A designed minibinder on the chemotaxis protein CheX

The target is CheX from a Chloroflexota bacterium, a member of a family of phosphatases that act in the signalling pathway of bacterial chemotaxis. The chain studied here may be one domain of the full protein.

Target sequence: MQVDLVHIFIKAAIEVLRQEIGEEAAAGSVKVLSSAQTSEEVTVIIGVTGDVRGMVLLGMSERTAKQIVGRMMGEPCPLFDELAQSGIAEMGNVITGLATQGLEQAGYRATISPPALVAGGPGIIISTVNIRRFVVPLRTGVGDLVLHAALELAPTVRGQAAVNGHQAVPSSLPSA

The site combines a helix with the edge of a sheet. The helix offers the target's E82, Q85, S86, A89, E90 and N93, a mostly polar row with two acids. The strands offer a greasier surface: I45 and I46, then A116 to A119, then I124 to I126. Loops at Q37, S113 to P115 and G120 to G123 close the edges.

The binder is a small protein of 71 residues.

Starting design: SPDDDDRRVTVFLQADPGATLSARIDGEDVLDLPITEPSVVVTIRMPPDARELEIVIRHRGDEQVILIERA

Predicted starting complex, target first:
């Protein structure tokens, strides 16, 4: 179940990278980490709420980010300025759109936040949420990215399923 | 580096107007910004002795917390 949620975002990221840089990203070996910390120079952060909750992060070096933007623009991108940052954030926004569709097709209603981009140079540490994190390397011809997915079903979805199975007394039981 | 005492953290946010972006450094508020444009870029300076930057984005009743630490 958590693996299915993660695959939705992996597929979305690979497809969007293909659209933006013109090549298939190669997914590497998936790691499962319980630590709540990541460390990339540029990170696109996507919040997920609703039936599914947690965070998805797409991390990369500043050099890789500039190379991706260069592919988007069709010319070299020498500075990671506001226009370049907007390009990477927009890539994240397209990923959220595809992932939303994937979640709906899997039967989940979830809201995916507009992405936030955080850039703090080498050695910054971004804390995720206290949810088991899937870490997926994505290799491309312009550099490597890392997708981090810390996602779970919301407790309300699990609780409501249990209540619906056993709660048929309307007057003495408050709604959840 | 040891002489790179200030760290600058850039946050680019695409959000509908009505979102808010707030930030705390080591528990002290340093920014509380209502978003009035479809996107915003904010650069937050972490002084050399700062250990944590907490960014909170609130939008339509949802809250996203991003915690950034100096290694």
């Amino acid at each position: 179940m958590q693996v299915d949620l993660v695959h939705i975002f992996i597929k979305a990221a690979i497809e969007v990278l293909r659209q933006e840089i013109g090549e298939e990203a190669a997914a590497g070996s998936v790691k499962v980490l319980s630590s709540a910390q990541t460390s990339e120079e540029v990170t696109v952060i996507i919040g997920v709420t609703g039936d599914v909750r947690g965070m998805v992060l797409l991390g990369m070096s500043e050099r890789t980010a500039k190379q991706i933007v260069g592919r988007m623009m069709g010319e070299p991108c020498p500075l990671f300025d506001e226009l370049a940052q907007s390009g990477i954030a927009e890539m994240g926004n397209v990923i959220t759109g595809l992932a939303t569709q994937g979640l709906e097709q899997a039967g989940y209603r979830a809201t995916i936040s507009p992405p936030a981009l955080v850039a703090g140079g080498p050695g910054i540490i971004i804390s995720t949420v206290n949810i088991r994190r899937f870490v997926v390397p994505l290799r491309t011809g312009v550099g490597d990215l890392v997708l981090h997915a810390a996602l779970e079903l919301a407790p309300t979805v699990r609780g409501q399923a249990a209540v619906n199975g056993h709660q048929a007394v309307p007057s003495s039981l408050p709604s959840a | 580096s040891p002489d790179d005492d200030d760290r600058r953290v850039t946050v680019f946010l695409q959000a509908d107007p009505g979102a808010t972006l707030s930030a705390r450094i080591d528990g002290e508020d340093v920014l509380d910004l209502p978003i009035t444009e479809p996107s915003v870029v904010v650069t937050i300076r972490m002084p050399p002795d700062a250990r944590e930057l907490e960014i909170v984005i609130r939008h339509r009743g949802d809250e996203q917390v991003i915690l950034i630490e100096r290694a």

Two binder strands did most of the work. In strand 1, R7 hydrogen-bonded to the backbone of the target's G120 and P122, the backbones of T10 and F12 paired with A119 and L117, and the F12 ring lay against S86, A89 and L117. In strand 6, the backbones of L67 and E69 paired with S127 and I125, while I66 and I68 covered I45, V118 and I124. All structures, and the effect of every change, were inferred by a structure prediction model; nothing here was measured. Each trial altered the best design so far, called the parent.

1. Trial 1 made I68L/E69D in strand 6, and the result ranked worse than the parent, which stayed in place. L68 kept the contacts of I68 with the target's V118 and I124 and added I126. At position 69 the backbone pairing with I125 survived, but the side-chain hydrogen bonds to Q37 and S127 disappeared. Aspartate is shorter than glutamate, so it may not have reached them, though the two changes were not separated.

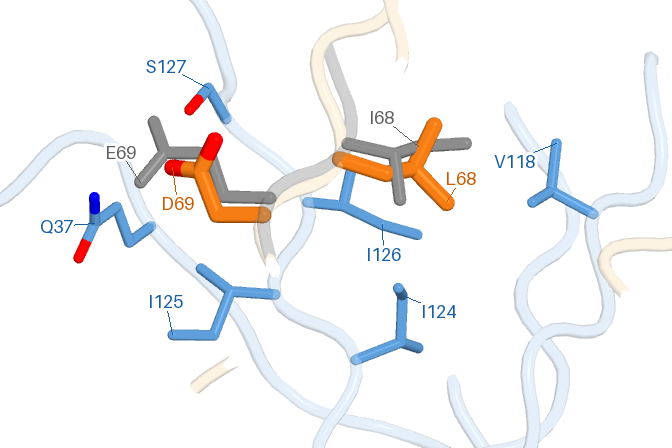
Close-up of I68L/E69D, with the old side chains in gray, the new ones in orange and the target's Q37, V118, I124, I125, I126 and S127 in blue. In every panel, a dashed line is a polar contact in that particular model; the description keeps to bonds found in a majority of the models.

2. Trial 2 made D62E, near the start of strand 6, and was predicted to be neutral, so the parent was kept. D62 had only grazed the target's T49 and T111. E62 settled against T49, while F12 lost its contact with L117. The charge was the same and the contact lay at the margin, which probably explains the small effect.

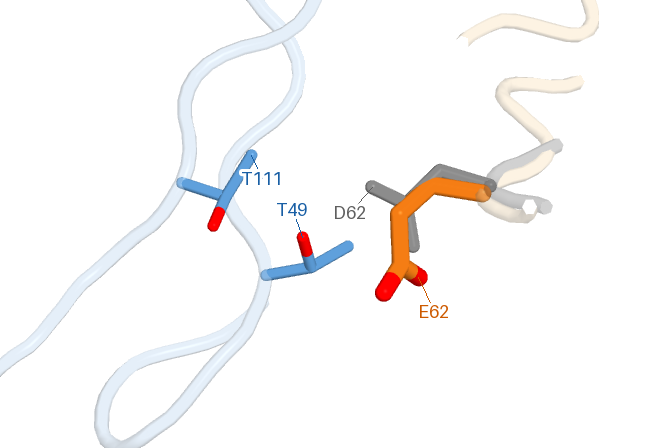
Close-up of D62E beside the target's T49 and T111.

3. Trial 3 made V9I in strand 1. By the model this design was more likely to bind, and it became the new parent. V9 had touched the target's V118, A119 and G120 only lightly; I9 did the same and also reached I124. Elsewhere, the binder's Q14 gained a hydrogen bond to E90. The slightly larger greasy side chain probably suited this nonpolar patch better.

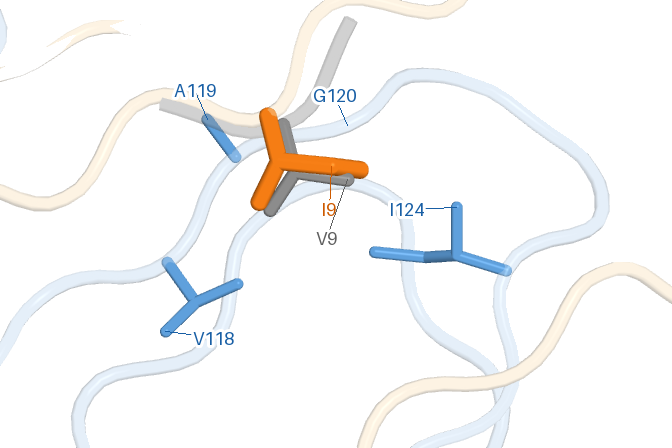
Close-up of V9I with the target's V118, A119, G120 and I124.

4. In trial 4, F12Y/L13N altered two neighbours in strand 1, and the pair was predicted to be deleterious; the parent stayed. F12 had rested on the target's Q85, S86, A89 and L117, and L13 on A116. Y12 instead lay against N93, its backbone now paired with P115 rather than L117, and N13 only brushed P114. The whole strand shifted its pairing, with R8 taking over the bond to A119 from T10, and Q14 lost E90. Putting polar groups where greasy ones had been buried is a likely cause, but the shares of the two changes are unknown.

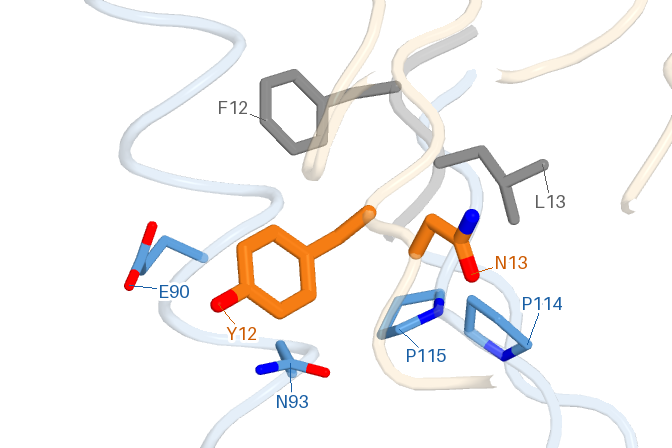
Close-up of F12Y/L13N, the old binder laid onto the new pose, with the target's E90, N93, P114 and P115.

5. Trial 5 made I57H in strand 5 and ranked worse, leaving the parent unchanged. I57 had made only a light contact with the target's A116, and H57 made no lasting one. So small a loss does not fully explain the result.

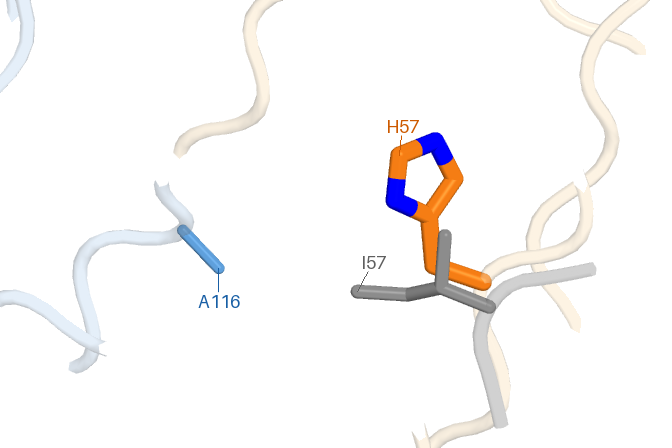
Close-up of I57H near the target's A116.

6. The changes in trial 6 were R8S/Q64F, one in each main strand, and together they made the design less likely to bind, by the model. The parent was kept. Residue 8 touched the target's A119 and G120 lightly before and after. Q64 had hydrogen-bonded to S113; F64 gave that up and lay against I45, I46, G47 and M55. The new greasy contacts evidently did not make up for what was lost, and the polar bond to S113 may be part of it.

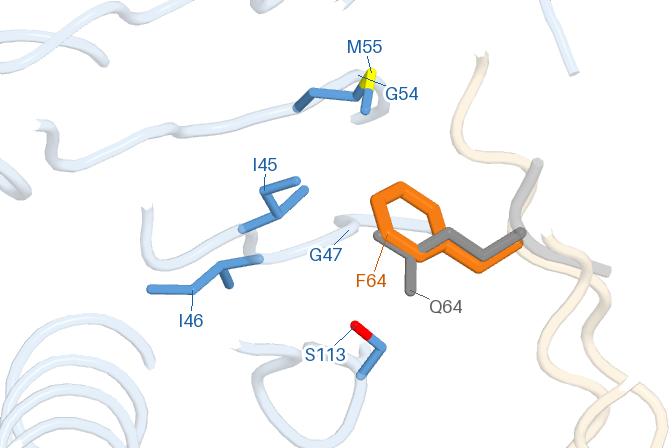
Close-up of Q64F with the target's I45, I46, G47, G54, M55 and S113.

7. Trial 7 made L67R in strand 6 and ranked about level with the parent, which was retained. The backbone pairing with the target's S127 was unchanged, and only the side chain's packing on S127 was lost. Since the backbone bond does not depend on the side chain, a neutral result is reasonable.

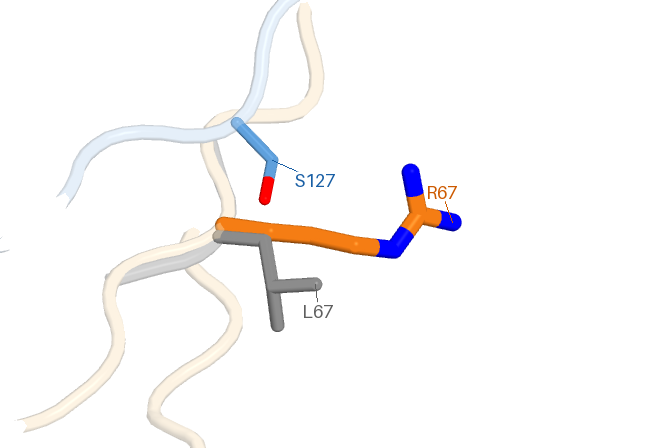
Close-up of L67R beside the target's S127.

8. Position 8 in strand 1 was changed alone in trial 8, as R8F, with a predicted effect close to nil; the parent stayed. Both the arginine and the phenylalanine met the target's A119 and G120 only in passing. A side chain with so little contact can probably change from charged to aromatic at little cost.

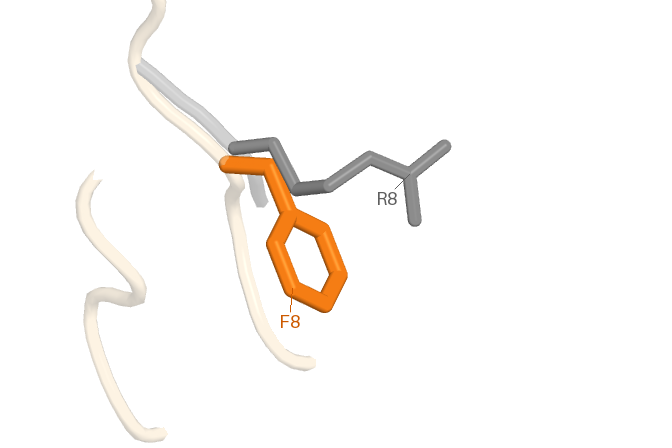
Close-up of R8F, where no target residue is close enough to be drawn.

9. Trial 9 returned to position 62 with D62P, again predicted to be neutral, and the parent was kept. D62 had lightly touched the target's T49, and P62 packed against it. Losing the charge made no visible difference, which suggests that this edge asks little of the binder.

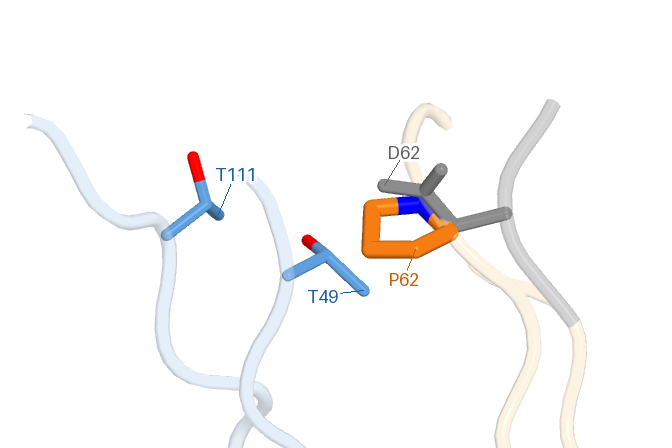
Close-up of D62P with the target's T49 and T111.

10. Trial 10 made Q14L, at the end of strand 1 near the target's helix. It ranked better and became the new parent, now carrying V9I and Q14L. The hydrogen bond from Q14 to the target's E90 was lost. In exchange, L14 packed against A89, E90, N93 and P115, its backbone paired with P115, and F12 gained contact with E82. Broad greasy contact, with the extra backbone bond, probably outweighed the single polar bond.

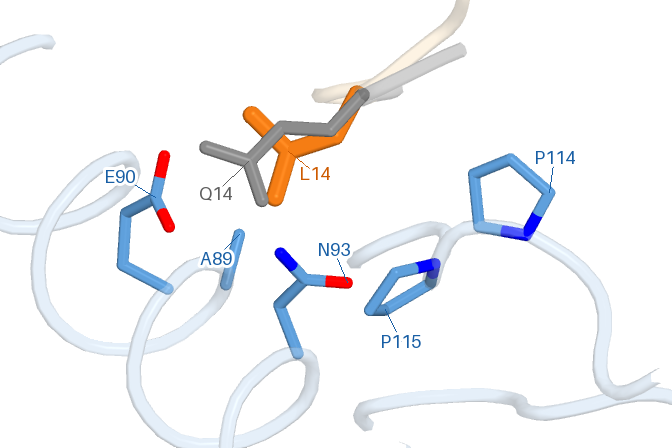
Close-up of Q14L with the target's A89, E90, N93, P114 and P115.

11. With R7S/E69M, trial 11 changed both main strands and was predicted to be deleterious, so the parent stayed. R7 had hydrogen-bonded to the backbone of the target's G120 and P122 and packed on I124; S7 made no lasting contact. M69 kept the backbone bond to I125, just as E69 had. The clearest loss was at position 7, where serine is too short to replace arginine, but the trial does not isolate it.

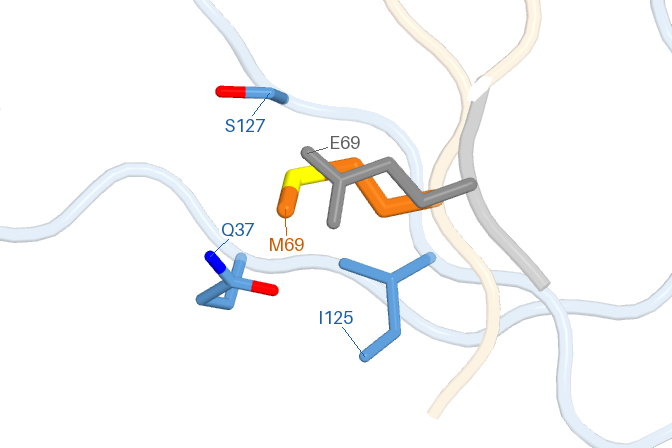
Close-up of E69M with the target's Q37, I125 and S127.

12. Trial 12 made I9F in strand 1 and ranked worse; the parent was kept. F9 packed more firmly on the target's G120 and I124 than I9 had. Yet R7 lost its packing on I124, and I68 lost V118. The bulky ring may have crowded its neighbours, so that its own gain came at their expense.

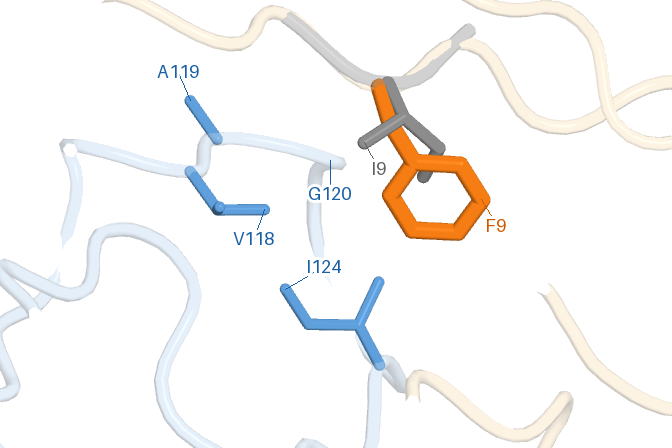
Close-up of I9F with the target's V118, A119, G120 and I124.

13. Trial 13 combined L13I/L67R and came out about even with the parent, which remained. I13 made lighter contact, with the target's P115 and A116, where L13 had packed on A116. R67 kept its backbone bond to S127 but lost the side-chain packing. Both positions stayed nonpolar or backbone-anchored, in keeping with the small effect.

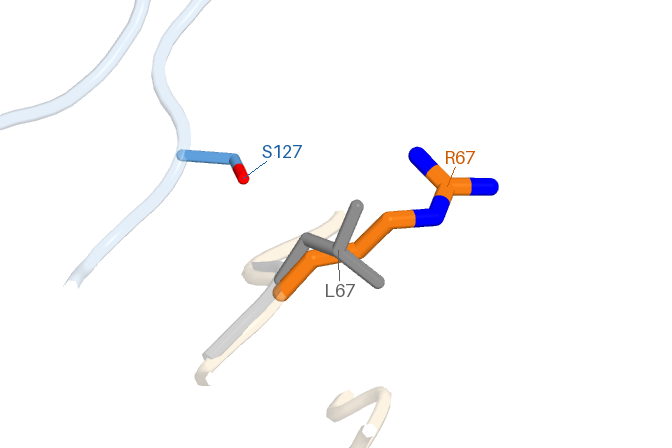
Close-up of L67R, from the pair L13I/L67R, beside the target's S127.

14. Trial 14 made I66M/E69L in strand 6 and ranked far worse than the parent, which was kept. M66 held on to the target's I45 and added A116, L69 kept its backbone bond to I125, and I68 gained I124. The only listed loss was F12's contact with E82. These contacts do not account for so large a drop, and the two changes cannot be told apart.

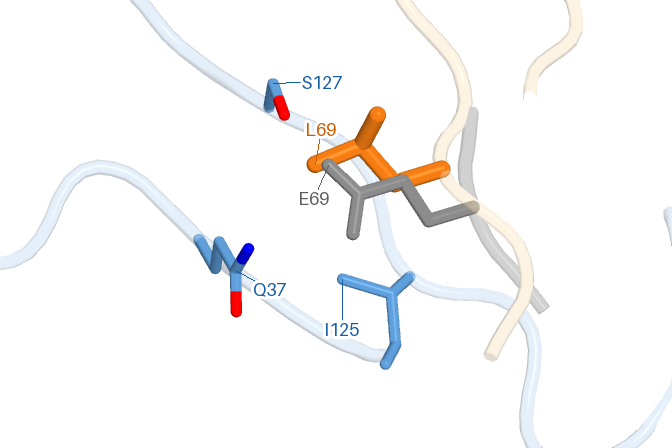
Close-up of E69L, from the pair I66M/E69L, with the target's Q37, I125 and S127.

15. A third look at position 67 came with L67V in trial 15, predicted to be neutral; the parent stayed. V67 kept both the backbone bond and the packing on the target's S127, and E69 gained a hydrogen bond to S127. Valine is simply a smaller greasy side chain, so little change was to be expected.

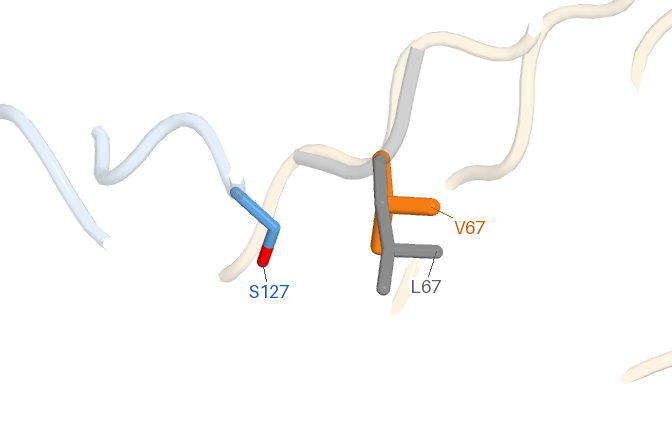
Close-up of L67V beside the target's S127.

16. Trial 16 made L67R/E69R in strand 6. The pair was predicted to be beneficial and became the new parent, joining V9I and Q14L. R67 kept its backbone bond to the target's S127 and lost its packing there. R69 kept the backbone bond to I125, packed on I125 and added hydrogen bonds to Q37 and S127, which E69 had not been making in this parent. Because L67R had been neutral in an earlier parent, E69R is the likelier source of the gain, though it was not tested alone.

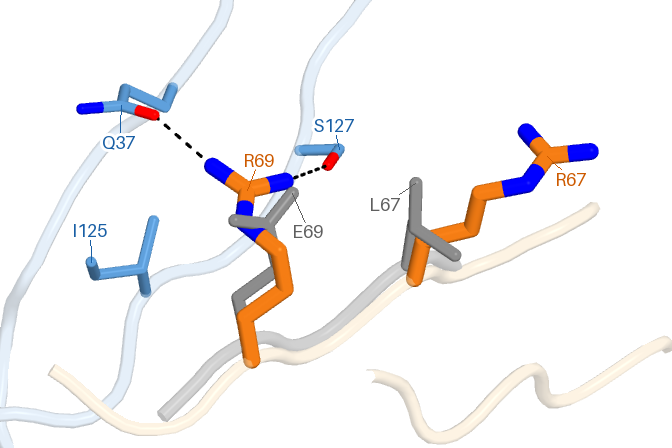
Close-up of L67R/E69R with the target's Q37, I125 and S127.

17. Trial 17 repeated D62E in the newer parent and again ranked about the same, so the parent stood. D62 had grazed the target's T49 and T111; E62 made no lasting contact. Losing so slight a touch apparently cost nothing.

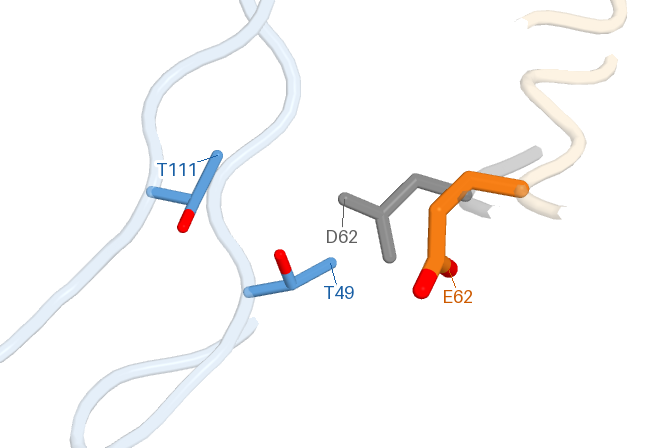
Close-up of D62E, in the later parent, with the target's T49 and T111.

The best design overall was therefore the one from trial 16, with V9I, Q14L, L67R and E69R. It ranked far better than the starting design, and the model was confident of its interface, though whether it binds remains unknown.

Final design: SPDDDDRRITVFLLADPGATLSARIDGEDVLDLPITEPSVVVTIRMPPDARELEIVIRHRGDEQVIRIRRA

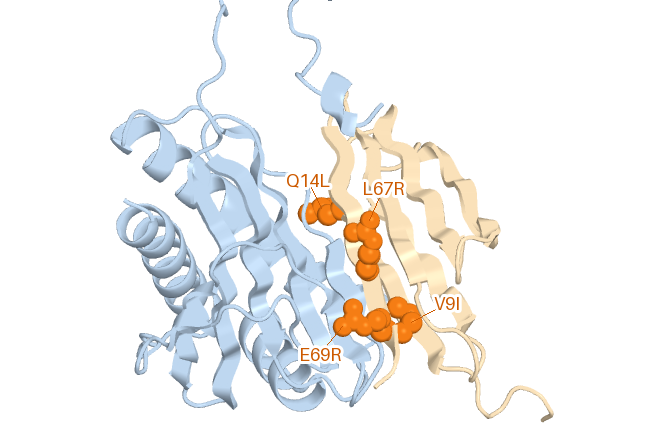
The whole final complex, with the target in pale blue, the binder in pale orange and the side chains that differ from the start as orange spheres.

What the predictions favor for this target is a binder with two strands laid along its sheet, held by backbone pairing and filled in by well-chosen side chains. In strand 1, position 9 favors a mid-sized greasy residue: isoleucine ranked above both valine and phenylalanine. Position 14 favors leucine over glutamine, against the target's A89, E90 and N93. F12 fills the space between the helix and L117, and R7 reaches the backbone of G120 and P122; both are best kept, although each was replaced only alongside another change. In strand 6, position 69 favors a long polar side chain that can reach Q37 and S127. Arginine did best there, while aspartate, methionine and leucine all appeared in designs that ranked worse, always with a second change. I66 and I68 supply greasy cover for I45 and V118, and Q64 a polar bond to S113. Positions 8, 62 and 67 tolerated most of what was tried, so they are places to adjust other properties. The things to avoid are polar replacements in the greasy part of strand 1, an oversized ring at position 9, and histidine at position 57.